# Minibinder design against phosphatase NudJ

The target was the phosphatase NudJ from unclassified Porticoccaceae.

Target sequence: MENLVPDKIHLTVATVVRRHDEYLMVRETVDGKEVINQPAGHVEVGEDVLDAAVRETLEETAWDVKITGFIGFSNAKSPTSGITYYRLVFLAEPLHFNNDAELDSDINCAEWMTLDQIRDPSNVPRSDMVYKAIDDYLSGHIFPLEIFHNGL

Starting binder: SEKEIDPELLAFLIRLFEAMIEDLMEQGVSEEAIREFLEEFAKRNFGDEVYRILMEYFEEKFEEIREERQ

In silico complex, binder last:
Amino acid sequence: MENLVPDKIHLTVATVVRRHDEYLMVRETVDGKEVINQPAGHVEVGEDVLDAAVRETLEETAWDVKITGFIGFSNAKSPTSGITYYRLVFLAEPLHFNNDAELDSDINCAEWMTLDQIRDPSNVPRSDMVYKAIDDYLSGHIFPLEIFHNGL
Amino acid sequence: SEKEIDPELLAFLIRLFEAMIEDLMEQGVSEEAIREFLEEFAKRNFGDEVYRILMEYFEEKFEEIREERQ
């Protein structure tokens, strides 16, 4: 039997990590252009989605985080590949920065950005989902984690 | 905390699972394999109570699909 996640279901996770008035963001290069995004990536074989969110945040930013809420989900079909991607977005609290960690090779850098910086035209979002995650957080649509198996 | 499941959150989960089921069917995955995936995925991420609620809902969905294929 195939491992349907990730082999047939492209499930991803992303974190909104806030510290004061700043959000933890990554810069990456897509098709030759630098874009900004939340820390995000695929859920791996047999991996719990909360564990995936913590792992991807650590791998992409060197920050250990605690997941504190669920913001929502979306799906979108890539016009290029025809593949449907699912994105679960979580709220997270920063715990510890790991000075010695090596970032995922696809990540140019991680940095803390204010809303003004995130929305500055010089910072191109990877997709509309970058803004949607922030907007959903700001609207107060944050669900408790009690329905997730290890969410407390 | 002993809270009832938020109806809006449950609706999100149902939509997520519906989308995944439809996606898998379009990819030619059998109903049996989809059931095993949903059971494994739901239990891993949401625990037994939420899993039972989701599977009760989706048993009706699978019955409808079988009837349509007749």

All structures and binding outcomes here were predicted from modeled target-binder complexes, and none was measured.

## The first helix and the loop after the second

Binding after F12V+A19L+G47K+E49L was predicted to be better than that of the starting design, and this variant became the incumbent. Binder F12 had touched only target F143, whereas the smaller valine also met F70 and F73. Binder L19 added contact with target F73 and kept its backbone hydrogen bond to Y86. Binder G47 had only grazed target H149, but K47 hydrogen-bonded to the backbone of E146 and I147 and lay against F148. Binder position 49 stayed off the target. Better nonpolar fit and backbone pairing were both plausible causes.

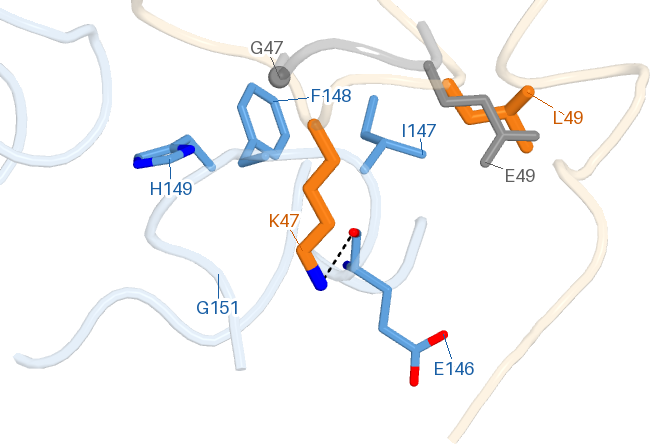
G47K and E49L near target E146 to H149, with old side chains in gray, new ones in orange and target residues in blue. The close-ups each come from a single predicted structure, whose polar contacts are dashed; the text counts only contacts that most of the models share.

Variant E8G+Q27E+R44V+K47N came out on par with the incumbent in predicted binding and was not kept. The binder lost hydrogen bonds from position 8 to target H141, from 27 to K8 and from 44 to G46. Binder N47 preserved the bonds to the backbone of target E146 and I147, suggesting that this pairing did not require lysine.

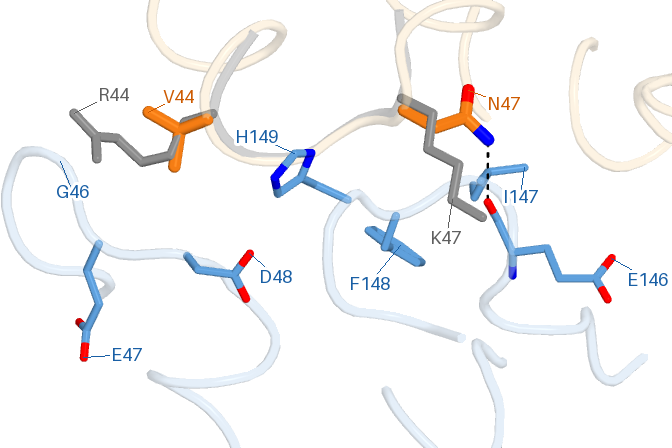
K47N and R44V beside target G46 to D48 and E146 to H149.

For L9W+Q27R+V29M+F41I, predicted affinity declined sharply from the incumbent's. No reliable complex emerged, so the new contacts were unknown. Tryptophan may have crowded binder L9's site against target F70, F143 and I147, while isoleucine may have lacked binder F41's reach to target L11 and V49.

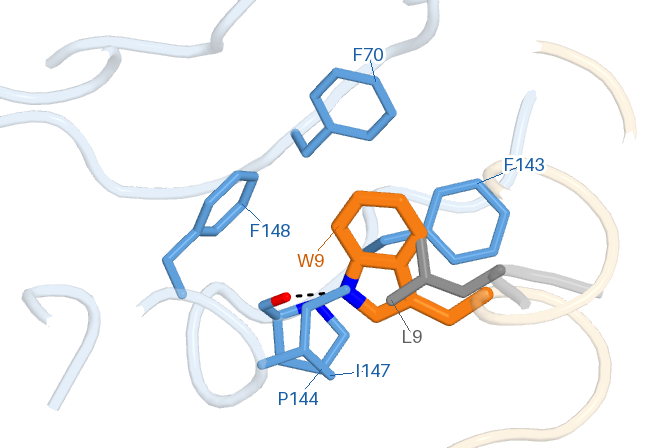
L9W near target F70, F143 and I147.

## Around the target's F73 and Y86

L19F+D23L+K47R+V50M made the binder much looser than the incumbent in the prediction. Binder D23 had hydrogen-bonded to target Y86 and touched I9. Leucine, which cannot accept the tyrosine's hydroxyl hydrogen, merely rested against T84 and Y86. Binder F19, R47 and M50 largely kept or extended the old contacts, so the missing bond was a reasonable suspect.

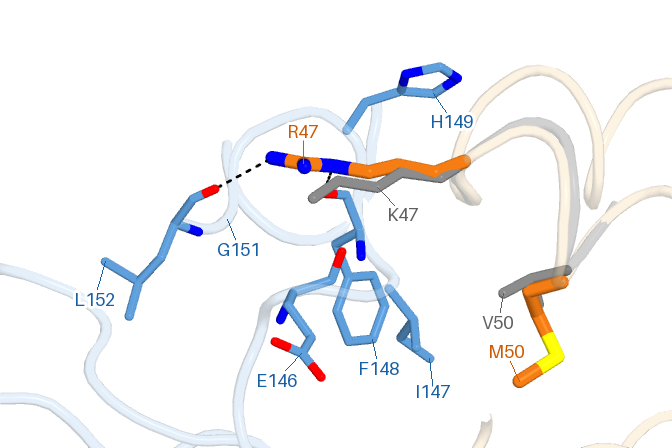
K47R and V50M beside target E146 to H149.

With D6Y+D23I+A33Y+F46Y, the binder was predicted to rank far below the incumbent. Its placement was too uncertain to read contacts. The changes again removed binder D23's bond to target Y86, but also put bulky rings at two marginal positions and added a hydroxyl to binder F46, which had lain against target I147 and F148.

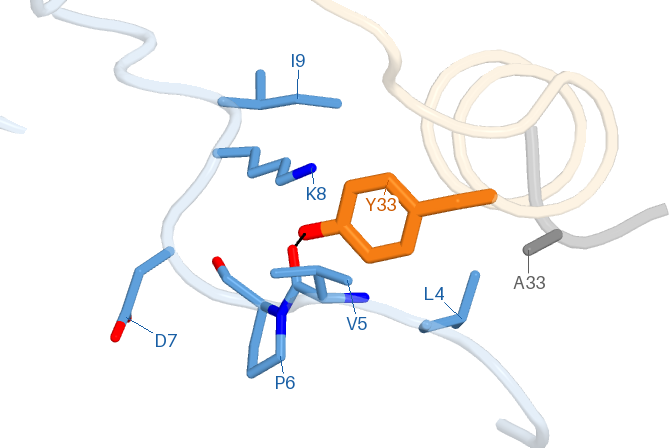
A33Y near target L4 to I9.

Modeled binding after L16I+L24A was worse than the incumbent's. In the first helix, binder I16 kept target F73 but exchanged Y86 for L88. Binder A24 still reached target I9 but lost V5 and K8. Altered branching or reduced nonpolar coverage could each have been responsible.

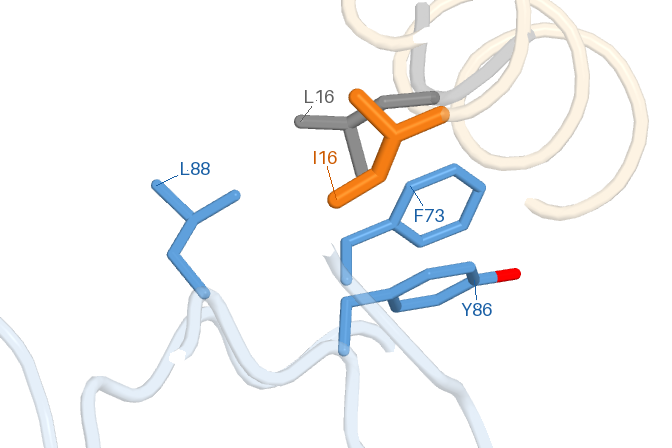
L16I among target F73, Y86 and L88.

Variant L9A+M20L+Q27E+D48P was predicted to bind more tightly than the incumbent and replaced it. Binder A9 gave up target F70 while keeping F143 and I147. Further along the helix, binder L13 picked up target F70, L16 gained L88, and L19 gained Y86, so a smaller residue may have let the helix settle. Binder L20 retained target Y86, and binder E27 lay against K8 and I9, possibly helped by the lysine's opposite charge. Binder P48, away from the target, might have steadied the start of the third helix. No change was isolated.

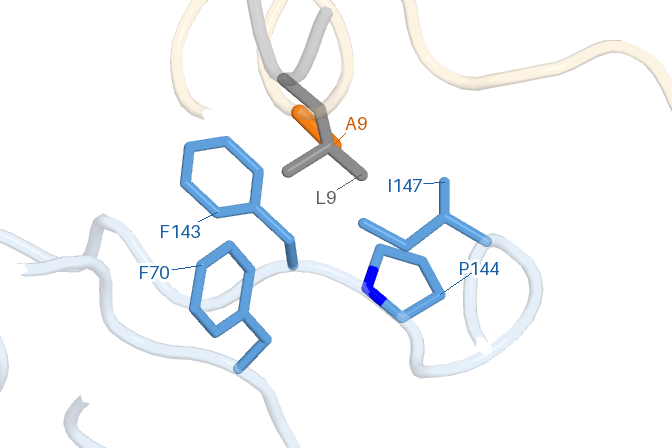
L9A beside target F70, F143 and I147.

For D6Y+L19M+D23I+E27Q, expected affinity fell far below the incumbent's. The model could not place the binder dependably. This was another poor result without binder D23's bond to target Y86, although D6Y had also recurred and binder L19's fit against target F73 and Y86 may have suffered.

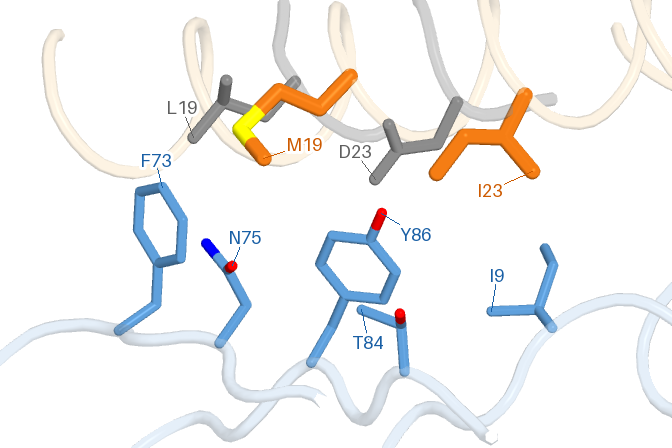
L19M and D23I near target I9, F73 and Y86.

## The second helix and the target's G46 to V49

L13V+E27G+F41A+R44Y was predicted to make a much looser binder than the incumbent. Binder V13 kept target F70 and I147, and binder Y44 reproduced the arginine's contacts. Binder G27, however, lost target K8 and I9, and binder A41 lost L11 and V49. Removing the phenyl ring probably left that nonpolar patch uncovered.

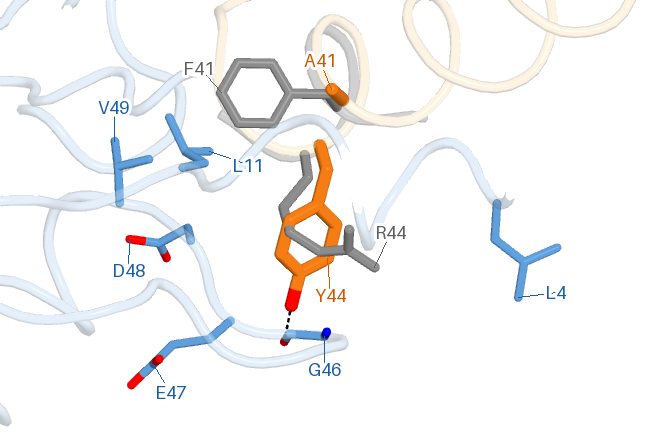
R44Y and F41A near target L11 and G46 to V49.

With R44I+E67A, the binder ranked alongside the incumbent in predicted binding, and the incumbent stayed. Binder I44 still touched target G46 and D48 but lost E47 and the hydrogen bond to G46. Binder position 67 lay outside the interface. Despite its acidic neighbors, the arginine appeared dispensable, perhaps because exposed polar contacts compete with water.

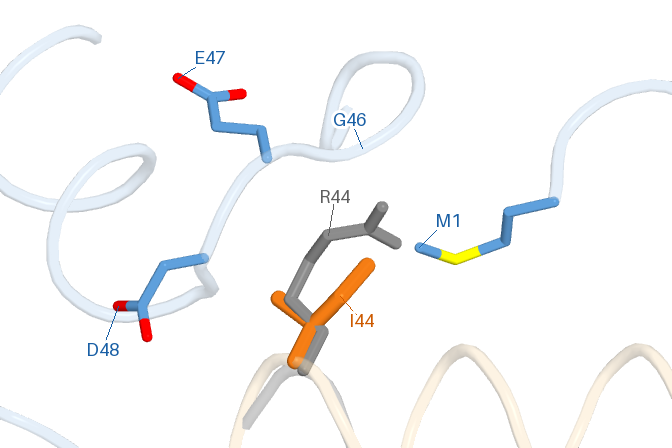
R44I beside target G46, E47 and D48.

Predicted binding after E8A+V12L+L24M+R44I was level with the incumbent's, so nothing was adopted. Binder A8 kept target F143, and binder L12 met the same F70, F73 and F143 as valine. Binder M24 only brushed target I9, while I44 behaved as before. Position 12 seemed to accept either aliphatic side chain.

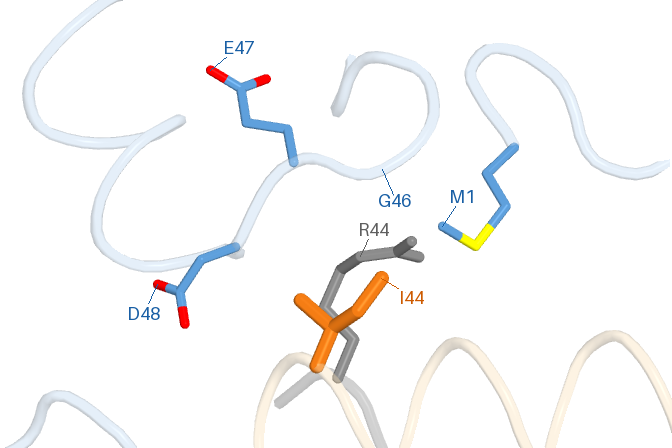
R44I near target M1 and G46 to D48.

Variant E8G+R44I also matched the incumbent in modeled binding and was set aside. Binder G8 had little contact with target F143, and binder I44 again lacked the bond to G46. Neither original side chain appeared essential.

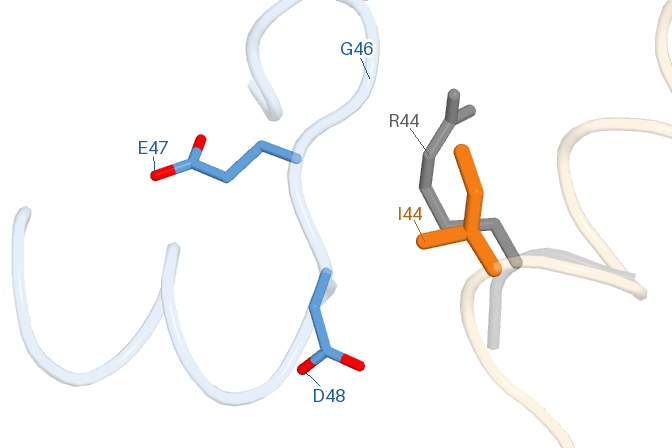
R44I with target G46 to D48.

## The nonpolar face of the first helix

For D6M+A9S+L19Q+F41I, computed affinity dropped steeply from the incumbent's. Binder M6 was off the target, and S9 kept the alanine's contacts. Binder Q19 gained a hydrogen bond to target N75 but set a polar amide against F73 and Y86. Binder I41 lost target V49 and scarcely reached L11. The new bond apparently could not offset poorer nonpolar packing.

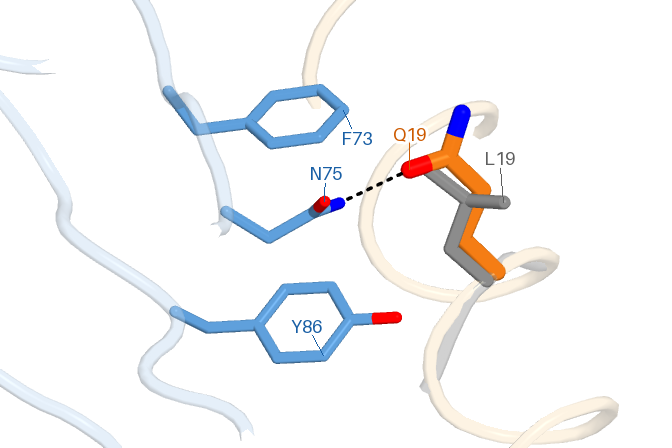
L19Q among target F73, N75 and Y86.

E4G+L16I+L20N+F41Y left the binder much looser than the incumbent, according to the prediction. The binder sat differently, with its E8 and A9 leaving target F143 and its G4 making no contact. Binder I16 traded target Y86 and L88 for F143, binder N20 hydrogen-bonded to Y86, and binder Y41 lost V49. Added polarity at nonpolar sites may have contributed, though the movement blurred individual effects.

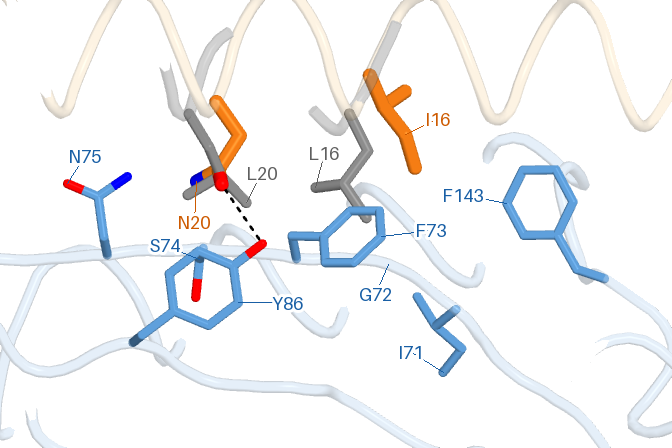
L16I and L20N near target F73, Y86 and F143, with the old binder laid onto the new pose.

With E8D+L16R+L19F+L20F, the binder's predicted rank was far below the incumbent's. It was again displaced. Binder R16 left the target's F73, Y86 and L88 to hydrogen-bond with I71, D136, S139 and H141. Binder F20 lay against target F73 and Y86, but binder D8 and F19 lost contact, and V12 left target F70 and F73. The charge and larger rings probably suited this surface less well than leucines.

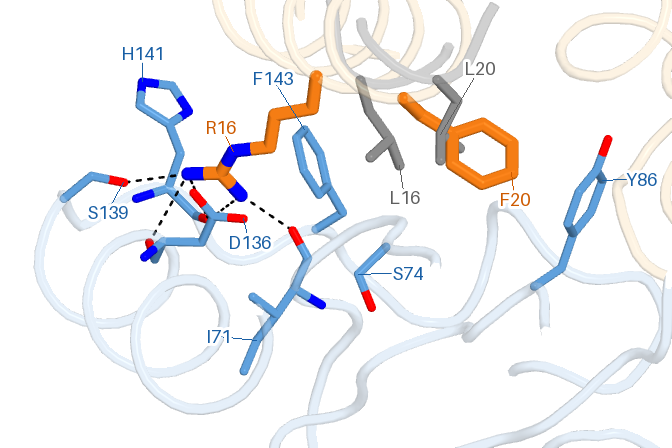
L16R and L20F near target Y86, D136, H141 and F143, with the old binder laid onto the new pose.

## The target's C-terminal tail and positions beyond the interface

Binding after D6F+R44Y+N45F+F46V was predicted to be much worse than the incumbent's. Binder N45 had hydrogen-bonded to the backbone of target V49, which phenylalanine's side chain cannot do, although the main-chain bond to H149 survived. Binder V46 exchanged target F148 for I147, Y44 kept only G46, and the unchanged F41 lost V49. New contacts from binder F6 to target E146 and I147 apparently did not compensate.

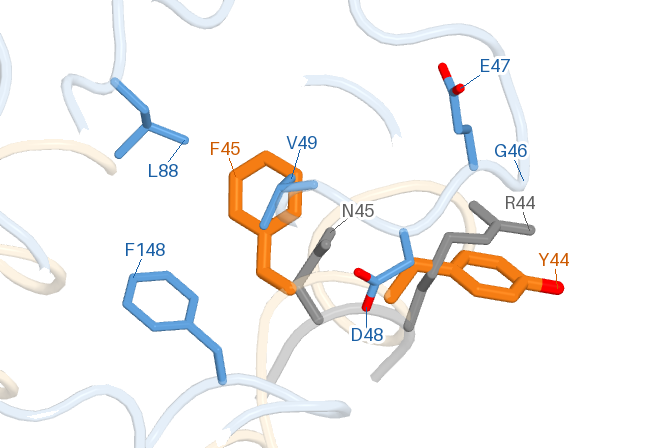
N45F and R44Y near target G46 to V49, L88 and F148.

Variant L13D+F46Y+K47E+V50T was expected to bind far more loosely than the incumbent. No trustworthy arrangement was found. Binder D13 would have put a charge against target F70 and I147, and binder E47 an acid beside target E146. Binder Y46 and T50 added hydroxyls where their predecessors had met target F148 and I147. Any of these could have hurt.

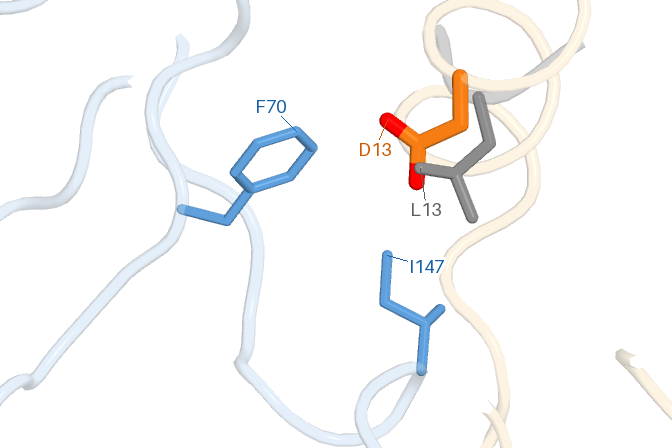
L13D beside target F70 and I147, with the variant laid onto the earlier design's pose.

For K43D+F58V, predicted affinity improved over the incumbent's, and both changes were kept. Neither binder position, in the second and third helices respectively, had lasting contact with the target before or after. The contacts did not explain the gain.

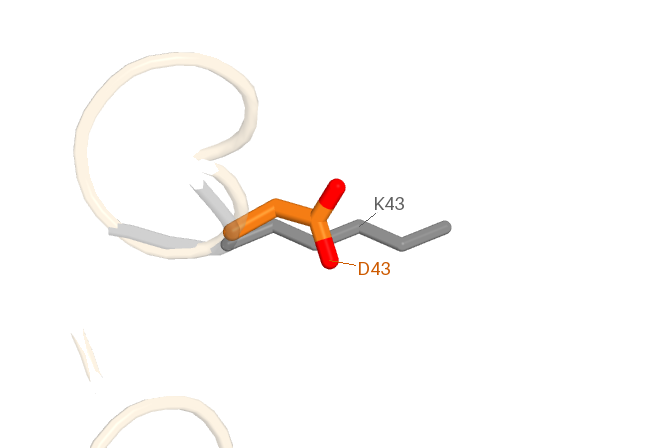
K43D, with no target residue close enough to be drawn.

## The resulting design and the target's preferences

That last variant was the best overall. It carried L9A+F12V+A19L+M20L+Q27E+K43D+G47K+D48P+E49L+F58V, had a confidently modeled interface, and was predicted to bind far better than the start.

Final binder: SEKEIDPEALAVLIRLFELLIEDLMEEGVSEEAIREFLEEFADRNFKPLVYRILMEYVEEKFEEIREERQ

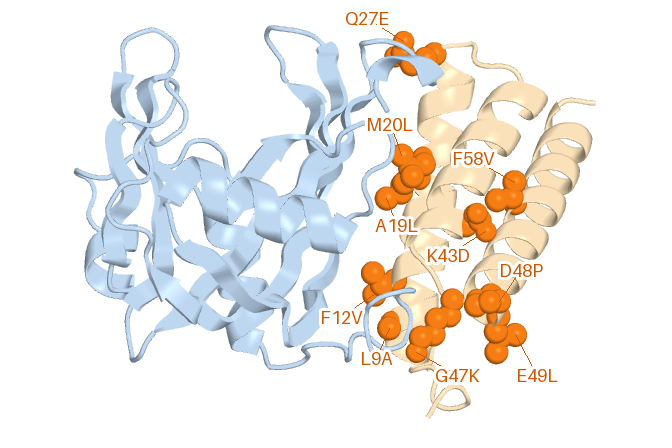
The whole final complex, with the target in pale blue, the binder in pale orange and side chains that differ from the start as orange spheres.

Most changes came in groups, so the preferences of single positions remained inferences. The predictions favored an aliphatic first helix across target F70, F73, Y86, F143 and I147, with alanine at binder position 9, valine or leucine at 12, and leucines at 13, 16, 19 and 20. They also favored keeping binder F41 against target L11 and V49, and binder F46 against target F148.

The favored polar anchors were binder D23, bonded to target Y86, and binder N45, bonded to the backbone of target V49 and H149. Lysine or asparagine at binder position 47 supported backbone pairing with target E146 and I147. Binder positions 8 and 44 were more forgiving, accepting glycine or alanine at the former and valine or isoleucine at the latter.

The predictions disfavored variants that put charges, polar groups or larger rings on the first helix's nonpolar face, replaced binder F41 or F46, or made binder D23 or N45 hydrophobic. Extra hydrogen bonds did not rescue variants that disturbed this packing.